The target is ThyX from Chloroflexota, a flavin-dependent thymidylate synthase that makes a building block of DNA. The binder is a helical miniprotein of 64 residues.

Target sequence: MNQGYNSIRFDSDRRRLRQGQVGFRVKDRFARYGEEGSVEVEVIRYPNEGDWTRCLFLARITQGSEKFAVPSESWRRKLIASEHSPARTLMFTIALWNVPYFVSVHLVRHKFGVEHYVKSQRSNPDRASVRQDAPVNHVMDLNLQALMNMARKRLCFHADPVTRRTMEAVKAAVCACDPIYRDFLNPDCVYRGGCYEFTSCGYYERRLAEKARERGS

Starting binder: MDEEKIERLKTYMAYLYDLAYLRGIKITPEEIYKKLSEFLNEEERKDAKEGYKLFKKYVKRVDR

Computed backbone of the complex, before any changes:
């Protein structure tokens, strides 16, 4: 039996943190990180219809008009693709439960549009002896642009593999909440339309070939 | 029927589907639903059946 399906966690104790939206806590069932099991990702908050209505209002204000409506999927896609400032009003709260310490260290380097909440090792007198893979709990409160920027750096196959797999779980969890983000949480090569790394892993070319076959179906 | 649980079961199946896709793991929506159901009691399976209907709608949206 596939071990990835052997348990499902429902954390109703967090209902208060998810007021006005549905949040999820999920375990990465397809990856093994040694003996400690897997990182758990929780989307505590993601943009609801009210947040999108506000985003549309703010975007229209910059065009000299007012509009209070739930924007269409087409409008939302255009807004995300534009990377214009109203997209920065769309907020996520994402928890990484039991993530290896070195992954948390990688993620805190993303500073713009994100606030990180993780137990500091600065006050730990034994911090020099702390294993780099020791589990920590890391919560991020970030806007959509910051999430896209983080995905661009950390979904690349040249990124640290454990950090990449953590970001894959983050992307899957966010997309399960709302699939609109699927086309916009991509490594740099997809965003740029080509790999600019010194040594290409071939990811972009394989994705193009896969898309071409899907359209020919 | 517990609407909150139905939505959580749908979202969990959607998560597994997207994660499998990202990692090149070949699995069908029905296989995900079947394997999830093996770990549920009878009452939870009723909610999962409703969640599966929502999950199939999600799959059609993301696969086009």

The site spans a target helix running through R165 to C177, the residues just beyond it out to R182, a strand containing F24 and V26, and loops near the target's N-terminus. The binder lays its first helix across this surface, with its third helix alongside. Every structure here is computed, and every outcome is judged from those models rather than measured.

## Step 1: I32Q and K35E

Binder I32 and K35 sit in the second helix, and neither makes a steady contact with the target. What happens when I32Q and K35E go in together?

Prediction: The pair is computed to be strongly unfavorable, and both edits are dropped. The model finds no reliable docking arrangement. Lost contacts cannot explain this. Replacing a hydrophobic residue and reversing a charge might disturb the binder's own fold, but neither edit is tested alone.

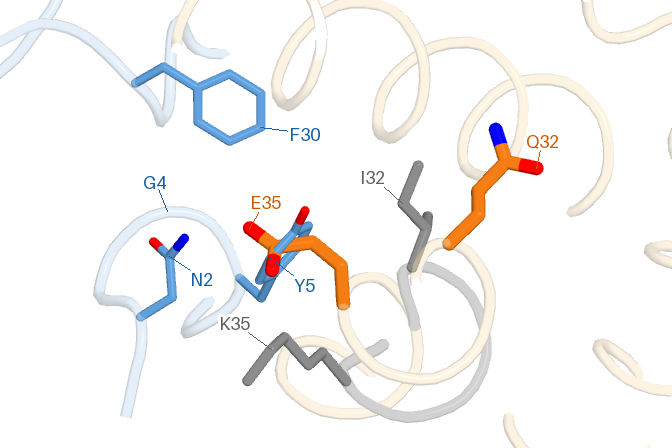
I32Q and K35E, laid onto the earlier pose near target N2, G4, Y5 and F30, with old side chains in gray, new ones in orange and target residues in blue. In every panel, a dashed line is a polar contact in that particular model; only those that persist from model to model count as bonds in the text.

## Step 2: D18E

In the first helix, binder D18 rests against target A172 and forms a salt bridge with target R182. What does D18E do, keeping the charge and adding one methylene?

Prediction: Predicted binding is improved, and D18E is carried forward. The glutamate keeps both interactions and also packs against target C175 and R182. Its extra length probably lets it lie along the surface while still pairing with the arginine. Elsewhere, binder Y12 gains a hydrogen bond to the target's G4 backbone, and binder E44 gains a salt bridge with target R9.

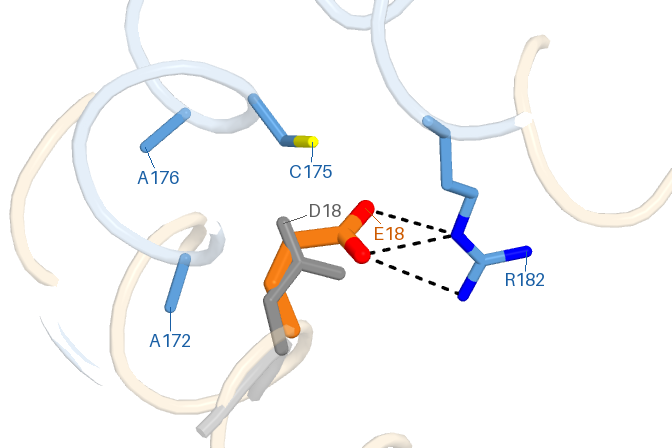
D18E with target A172, C175, A176 and R182.

## Step 3: Y15M

Binder Y15, midway along the first helix, touches F24 and V26 on the target's strand and A169, A172 and A173 on its helix. How does Y15M fare in that hydrophobic patch?

Prediction: Predicted binding is sharply reduced, with no dependable pose, so Y15 stays. Alanines leave room for a large side chain, and a broad, rigid ring can span the gap from helix to strand. A slender, flexible methionine probably fills that space less well.

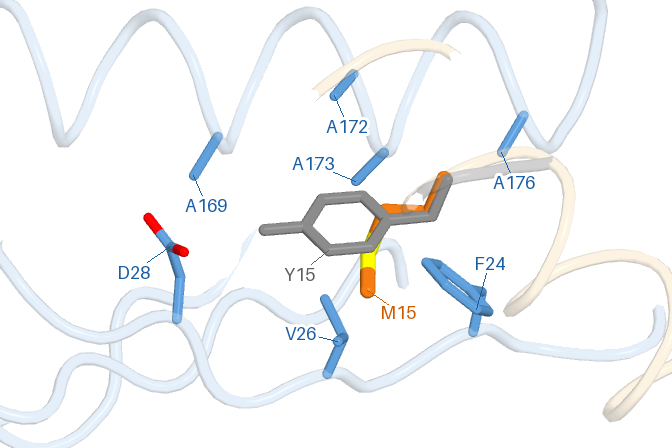
Y15M, laid onto the earlier pose among target F24, V26, A169, A172 and A173.

## Step 4: E44V and Y58I

Both positions lie in the third helix. Binder E44 pairs with target R9, while binder Y58 packs against target C175, A176 and P179 and hydrogen-bonds to the C175 backbone. What follows from E44V with Y58I?

Prediction: The combination is computed to be very unfavorable and is set aside. The binder no longer settles into a credible position. Valine cannot form the salt bridge, and isoleucine has neither the ring nor the hydroxyl of tyrosine. Either loss could be responsible, as could both.

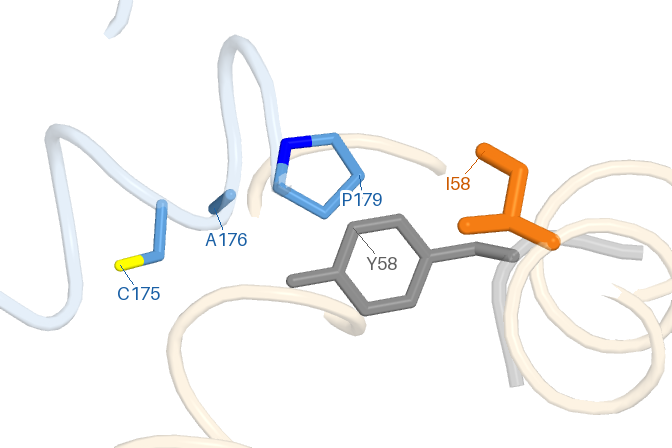
Y58I, laid onto the earlier pose beside target C175, A176 and P179.

## Step 5: Y12N

Binder Y12, in the first helix, contacts target Y5, I8, F24 and V26 and hydrogen-bonds to the backbone of target G4. What comes of Y12N, which puts a small amide there?

Prediction: Predicted binding is greatly reduced, and the best design so far keeps its tyrosine. No trustworthy complex emerges. Asparagine may be too short to reach the hydrophobic residues, and it is also a relatively poor helix former.

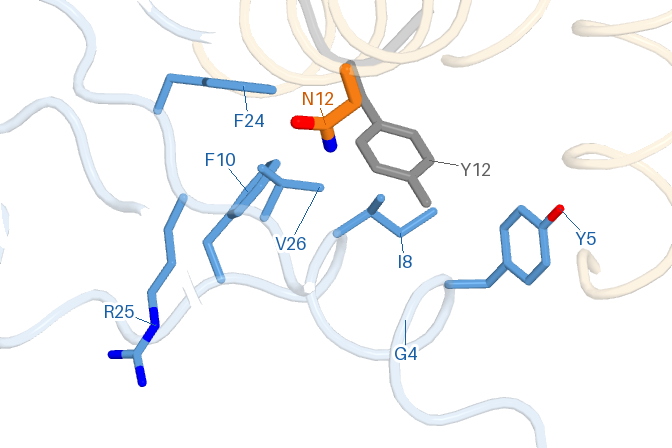
Y12N, laid onto the earlier pose near target G4, Y5, I8, F24 and V26.

## Step 6: R61K

Near the end of the third helix, binder R61 forms salt bridges with target E73 and D178 and leans on target P179. What is the effect of R61K, another positive side chain?

Prediction: In this design the edit is computed to be strongly unfavorable, and it is not kept. Arginine's wide guanidinium group can engage two carboxylates more readily than lysine's single amine. With no reliable pose to inspect, however, it is unclear whether that accounts for so large a drop.

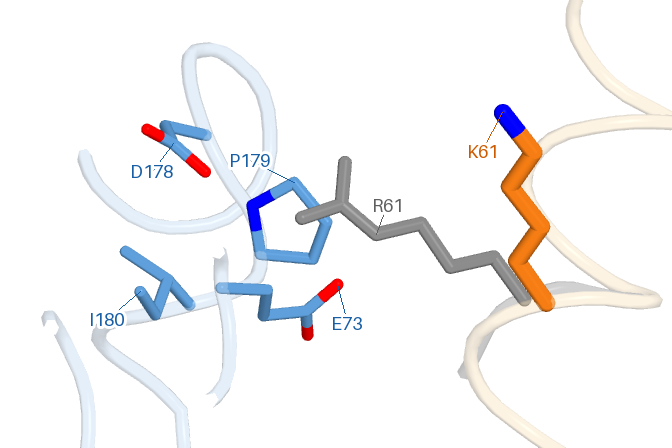
R61K, laid onto the earlier pose with target E73, D178, P179 and I180.

## Step 7: R61T

Binder R61 still links target E73 and D178 over P179. What about R61T, which is short and uncharged?

Prediction: Again predicted binding is much reduced, the docking is uncertain, and R61 stays. Threonine can form neither salt bridge, and its branched side chain may also unsettle the end of the helix.

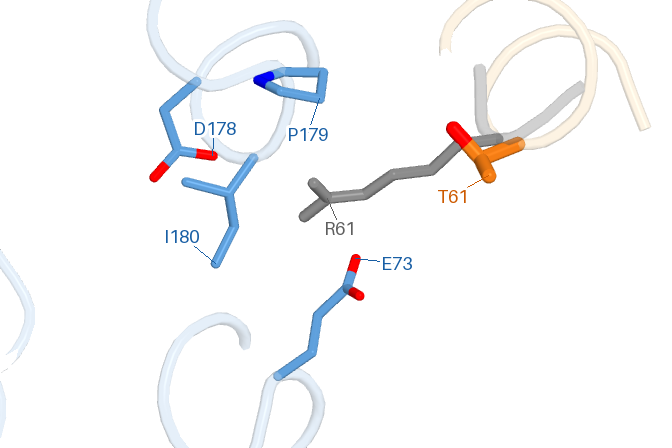
R61T, laid onto the earlier pose with target E73, D178, P179 and I180.

## Step 8: F39E

Binder F39, in the second helix, packs against Y5 near the target's N-terminus. How does the design respond to F39E, an acid in place of a ring?

Prediction: The edit is computed to be favorable and joins D18E in the best design so far. The glutamate only grazes target N2, and binder Y12 loses its hydrogen bond to target G4, so the contacts do not explain the gain. A polar residue may simply suit this edge of the interface better.

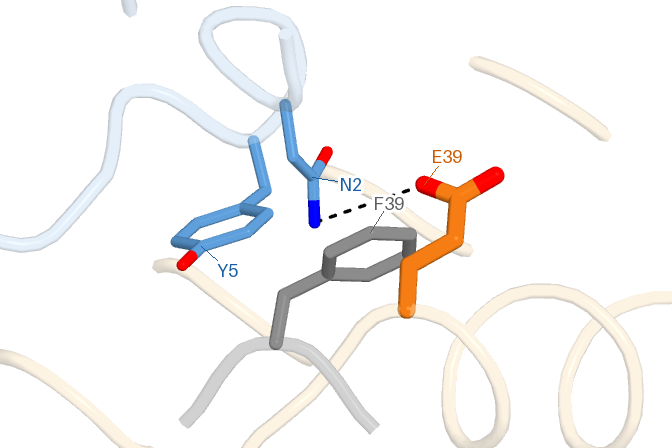
F39E with target N2 and Y5.

## Step 9: Y12Q

Binder Y12 now touches only F24 and V26 of the target. Where does Y12Q lead, with an amide one methylene longer than asparagine's?

Prediction: Predicted binding is essentially unchanged, and the edit is not adopted. The binder shifts, leaving Q12 with no steady target contact. Also lost are binder E4's salt bridge with target R18, binder E7's contact with target V22, and binder Y21's hydrogen bond to target R207.

The ring therefore seems dispensable here. Glutamine may fare better than asparagine because it suits a helix, though the two are tested in different backgrounds.

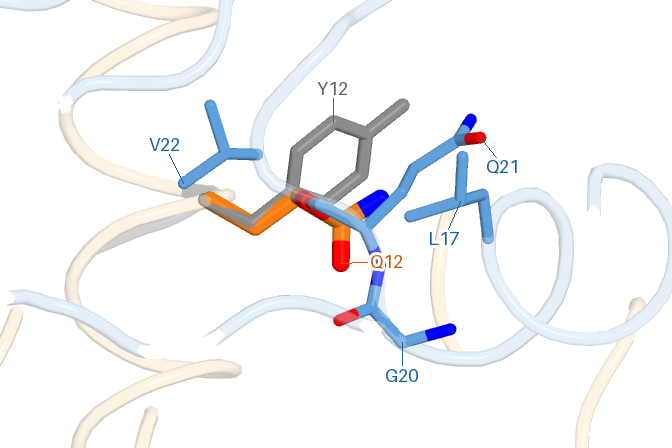
Y12Q, with the old binder laid onto the new pose, near target L17, G20, Q21 and V22.

## Step 10: R8Q and Y12Q

Binder R8, in the first helix, packs against target F10 and lies close to target R18, another positive charge. Binder Y12 again rests on target F24 and V26. What happens when R8Q accompanies Y12Q?

Prediction: Predicted binding is improved, and both edits are carried forward. The pose shifts, with Q8 brushing target R18, V22 and G23, and Q12 packing against target I8 and V26. Binder L19 gains a contact with target D28, while binder Y21 loses its hydrogen bond to target R207.

Since Y12Q alone is neutral, R8Q appears to make the difference, at least alongside Q12. Relief of the repulsion from target R18 is a likely reason.

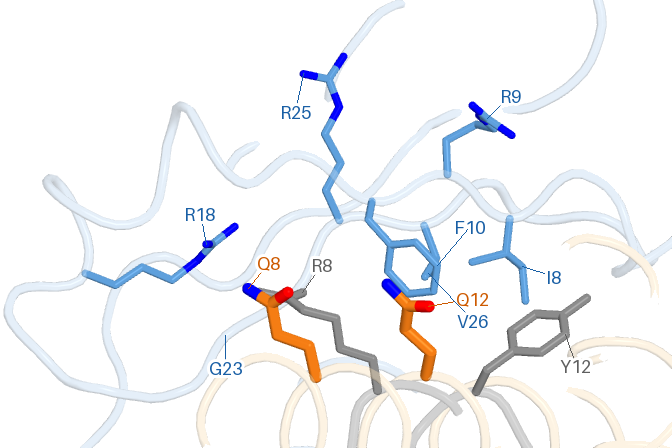
R8Q and Y12Q with target I8, F10, R18, G23 and V26.

## Step 11: T11D

Binder T11, in the first helix, sits against target F24 and A176. What does T11D bring, with similar size and a negative charge?

Prediction: The edit is computed to be highly unfavorable, so T11 remains. Aspartate still touches target F24 but loses A176, and binder E7 comes away from target V22. A carboxylate in this nonpolar spot probably gives up water without finding a partner, whereas threonine offers a methyl group for packing.

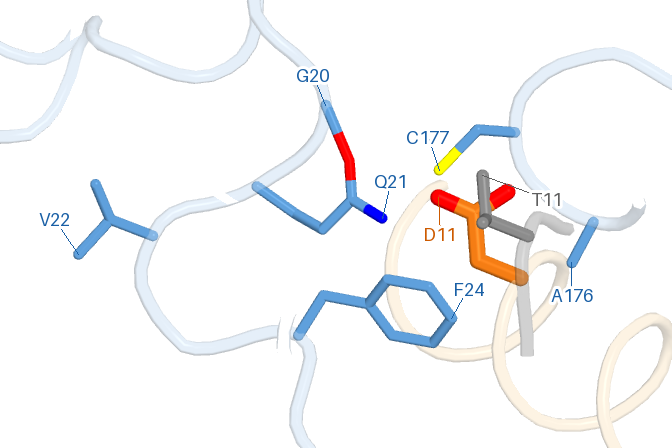
T11D with target V22, F24, A176 and C177.

## Step 12: R23K and V62I

Binder R23, ending the first helix, forms salt bridges with target D28 and E168. It also packs against target R165, despite their like charges, and hydrogen-bonds to that residue's backbone. Binder V62, in the third helix, touches target P179 and R182, with a backbone hydrogen bond to the latter. How do R23K and V62I fare together?

Prediction: Predicted binding is reduced by a wide margin, and neither edit is kept. In the shifted pose, K23 has no steady contact, while I62 keeps the packing but not the hydrogen bond. Binder E4, E7 and Q12 lose their respective contacts with target R15, V22 and V26. Losing the arginine's network is a plausible cause, but V62I cannot be cleared.

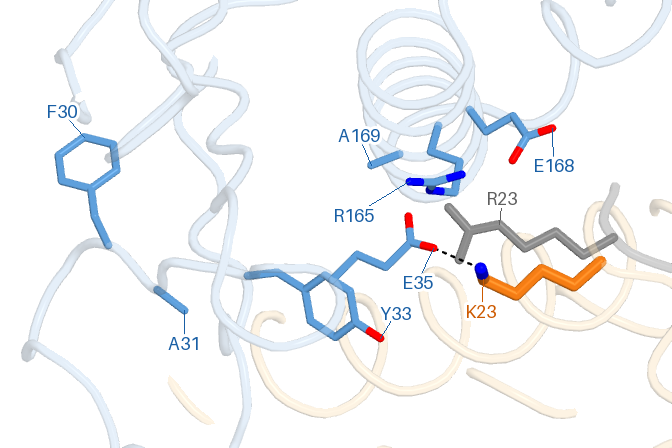
R23K with target F30, R165, E168 and A169.

## Step 13: R61K

Binder R61 still pairs with target E73 and D178 and lies against P179. What does R61K do now that F39E, R8Q and Y12Q are in place?

Prediction: This time predicted binding is about the same, and R61 is retained. Lysine keeps the P179 contact but forms neither salt bridge, and binder L16 loses touch with target F30. The rest of this interface may compensate in a way the earlier one cannot. The same edit can give very different results in different backgrounds.

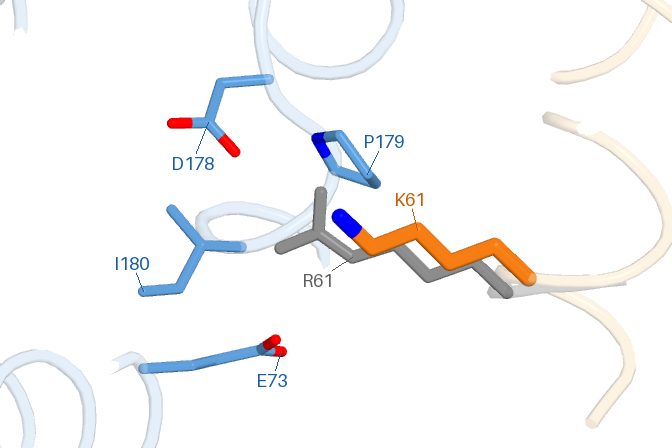
R61K with target E73, D178, P179 and I180.

## Step 14: Q12Y and L22A

In the first helix, binder Q12 contacts target I8 and V26, and binder L22 covers target E168, K171 and A172. What results from restoring the ring with Q12Y while trimming the leucine with L22A?

Prediction: The pair is computed to be unfavorable and is discarded. The binder shifts, and Y12 packs against target V26 and F30 and hydrogen-bonds to the F30 backbone. A22 reaches only target E168. New contacts, including a salt bridge from binder E44 to target R29, come with losses at binder E4, E7 and L16. Thinner packing on the target helix may be the cost, though the two edits are not separated.

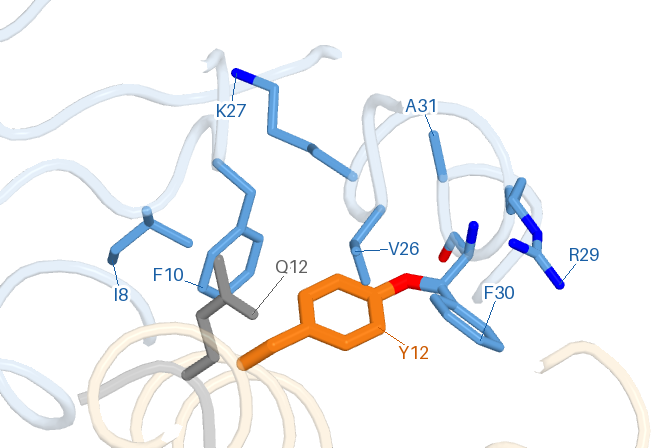
Q12Y with target I8, V26, R29 and F30.

## Step 15: E7K

Binder E7, early in the first helix, touches target V22. What does reversing its charge with E7K do?

Prediction: Predicted binding is little changed, and E7 stays. Lysine touches V22 too, and binder Y15 gains a hydrogen bond to the target's K27 backbone. The V22 contact probably relies on the side chain's carbon stem, which both residues supply.

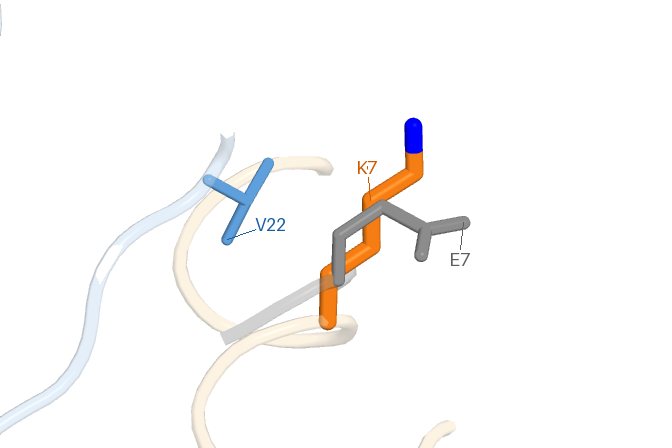
E7K with target V22.

## What this target wants

The best design overall comes from step 10 and carries R8Q, Y12Q, D18E and F39E. Its predicted binding is greatly improved over the start, and its interface is modelled with confidence.

Final binder: MDEEKIEQLKTQMAYLYELAYLRGIKITPEEIYKKLSEELNEEERKDAKEGYKLFKKYVKRVDR

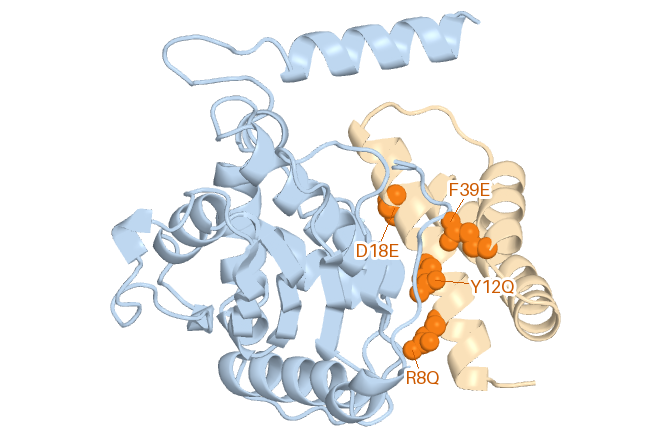
The final complex, with the target in pale blue, the binder in pale orange and side chains that differ from the start as orange spheres.

The predictions favor a first helix that covers the hydrophobic patch between the target's strand and helix. They favor tyrosine at binder position 15, spanning target F24, V26 and the nearby alanines, and a small, uncharged residue such as threonine at 11. Binder L19 and L22 extend this packing, though neither is tested alone.

Around that patch, the models favor glutamate at binder position 18 for target R182, neutral glutamines at 8 and 12, and glutamate over phenylalanine at 39. Position 7 accepts either charge. Binder R23, facing target D28 and E168, and binder Y58 and V62, against target P179, are worth keeping, although the evidence comes from paired edits. Arginine is the safest choice at 61, facing target E73 and D178, since lysine is tolerated only in the later design.

The predictions argue against an acid at binder position 11, methionine at 15, asparagine at 12, threonine at 61, and a positive charge at 8 beside target R18. They also call for care with binder I32 and K35, where a paired edit is costly even though neither steadily touches the target.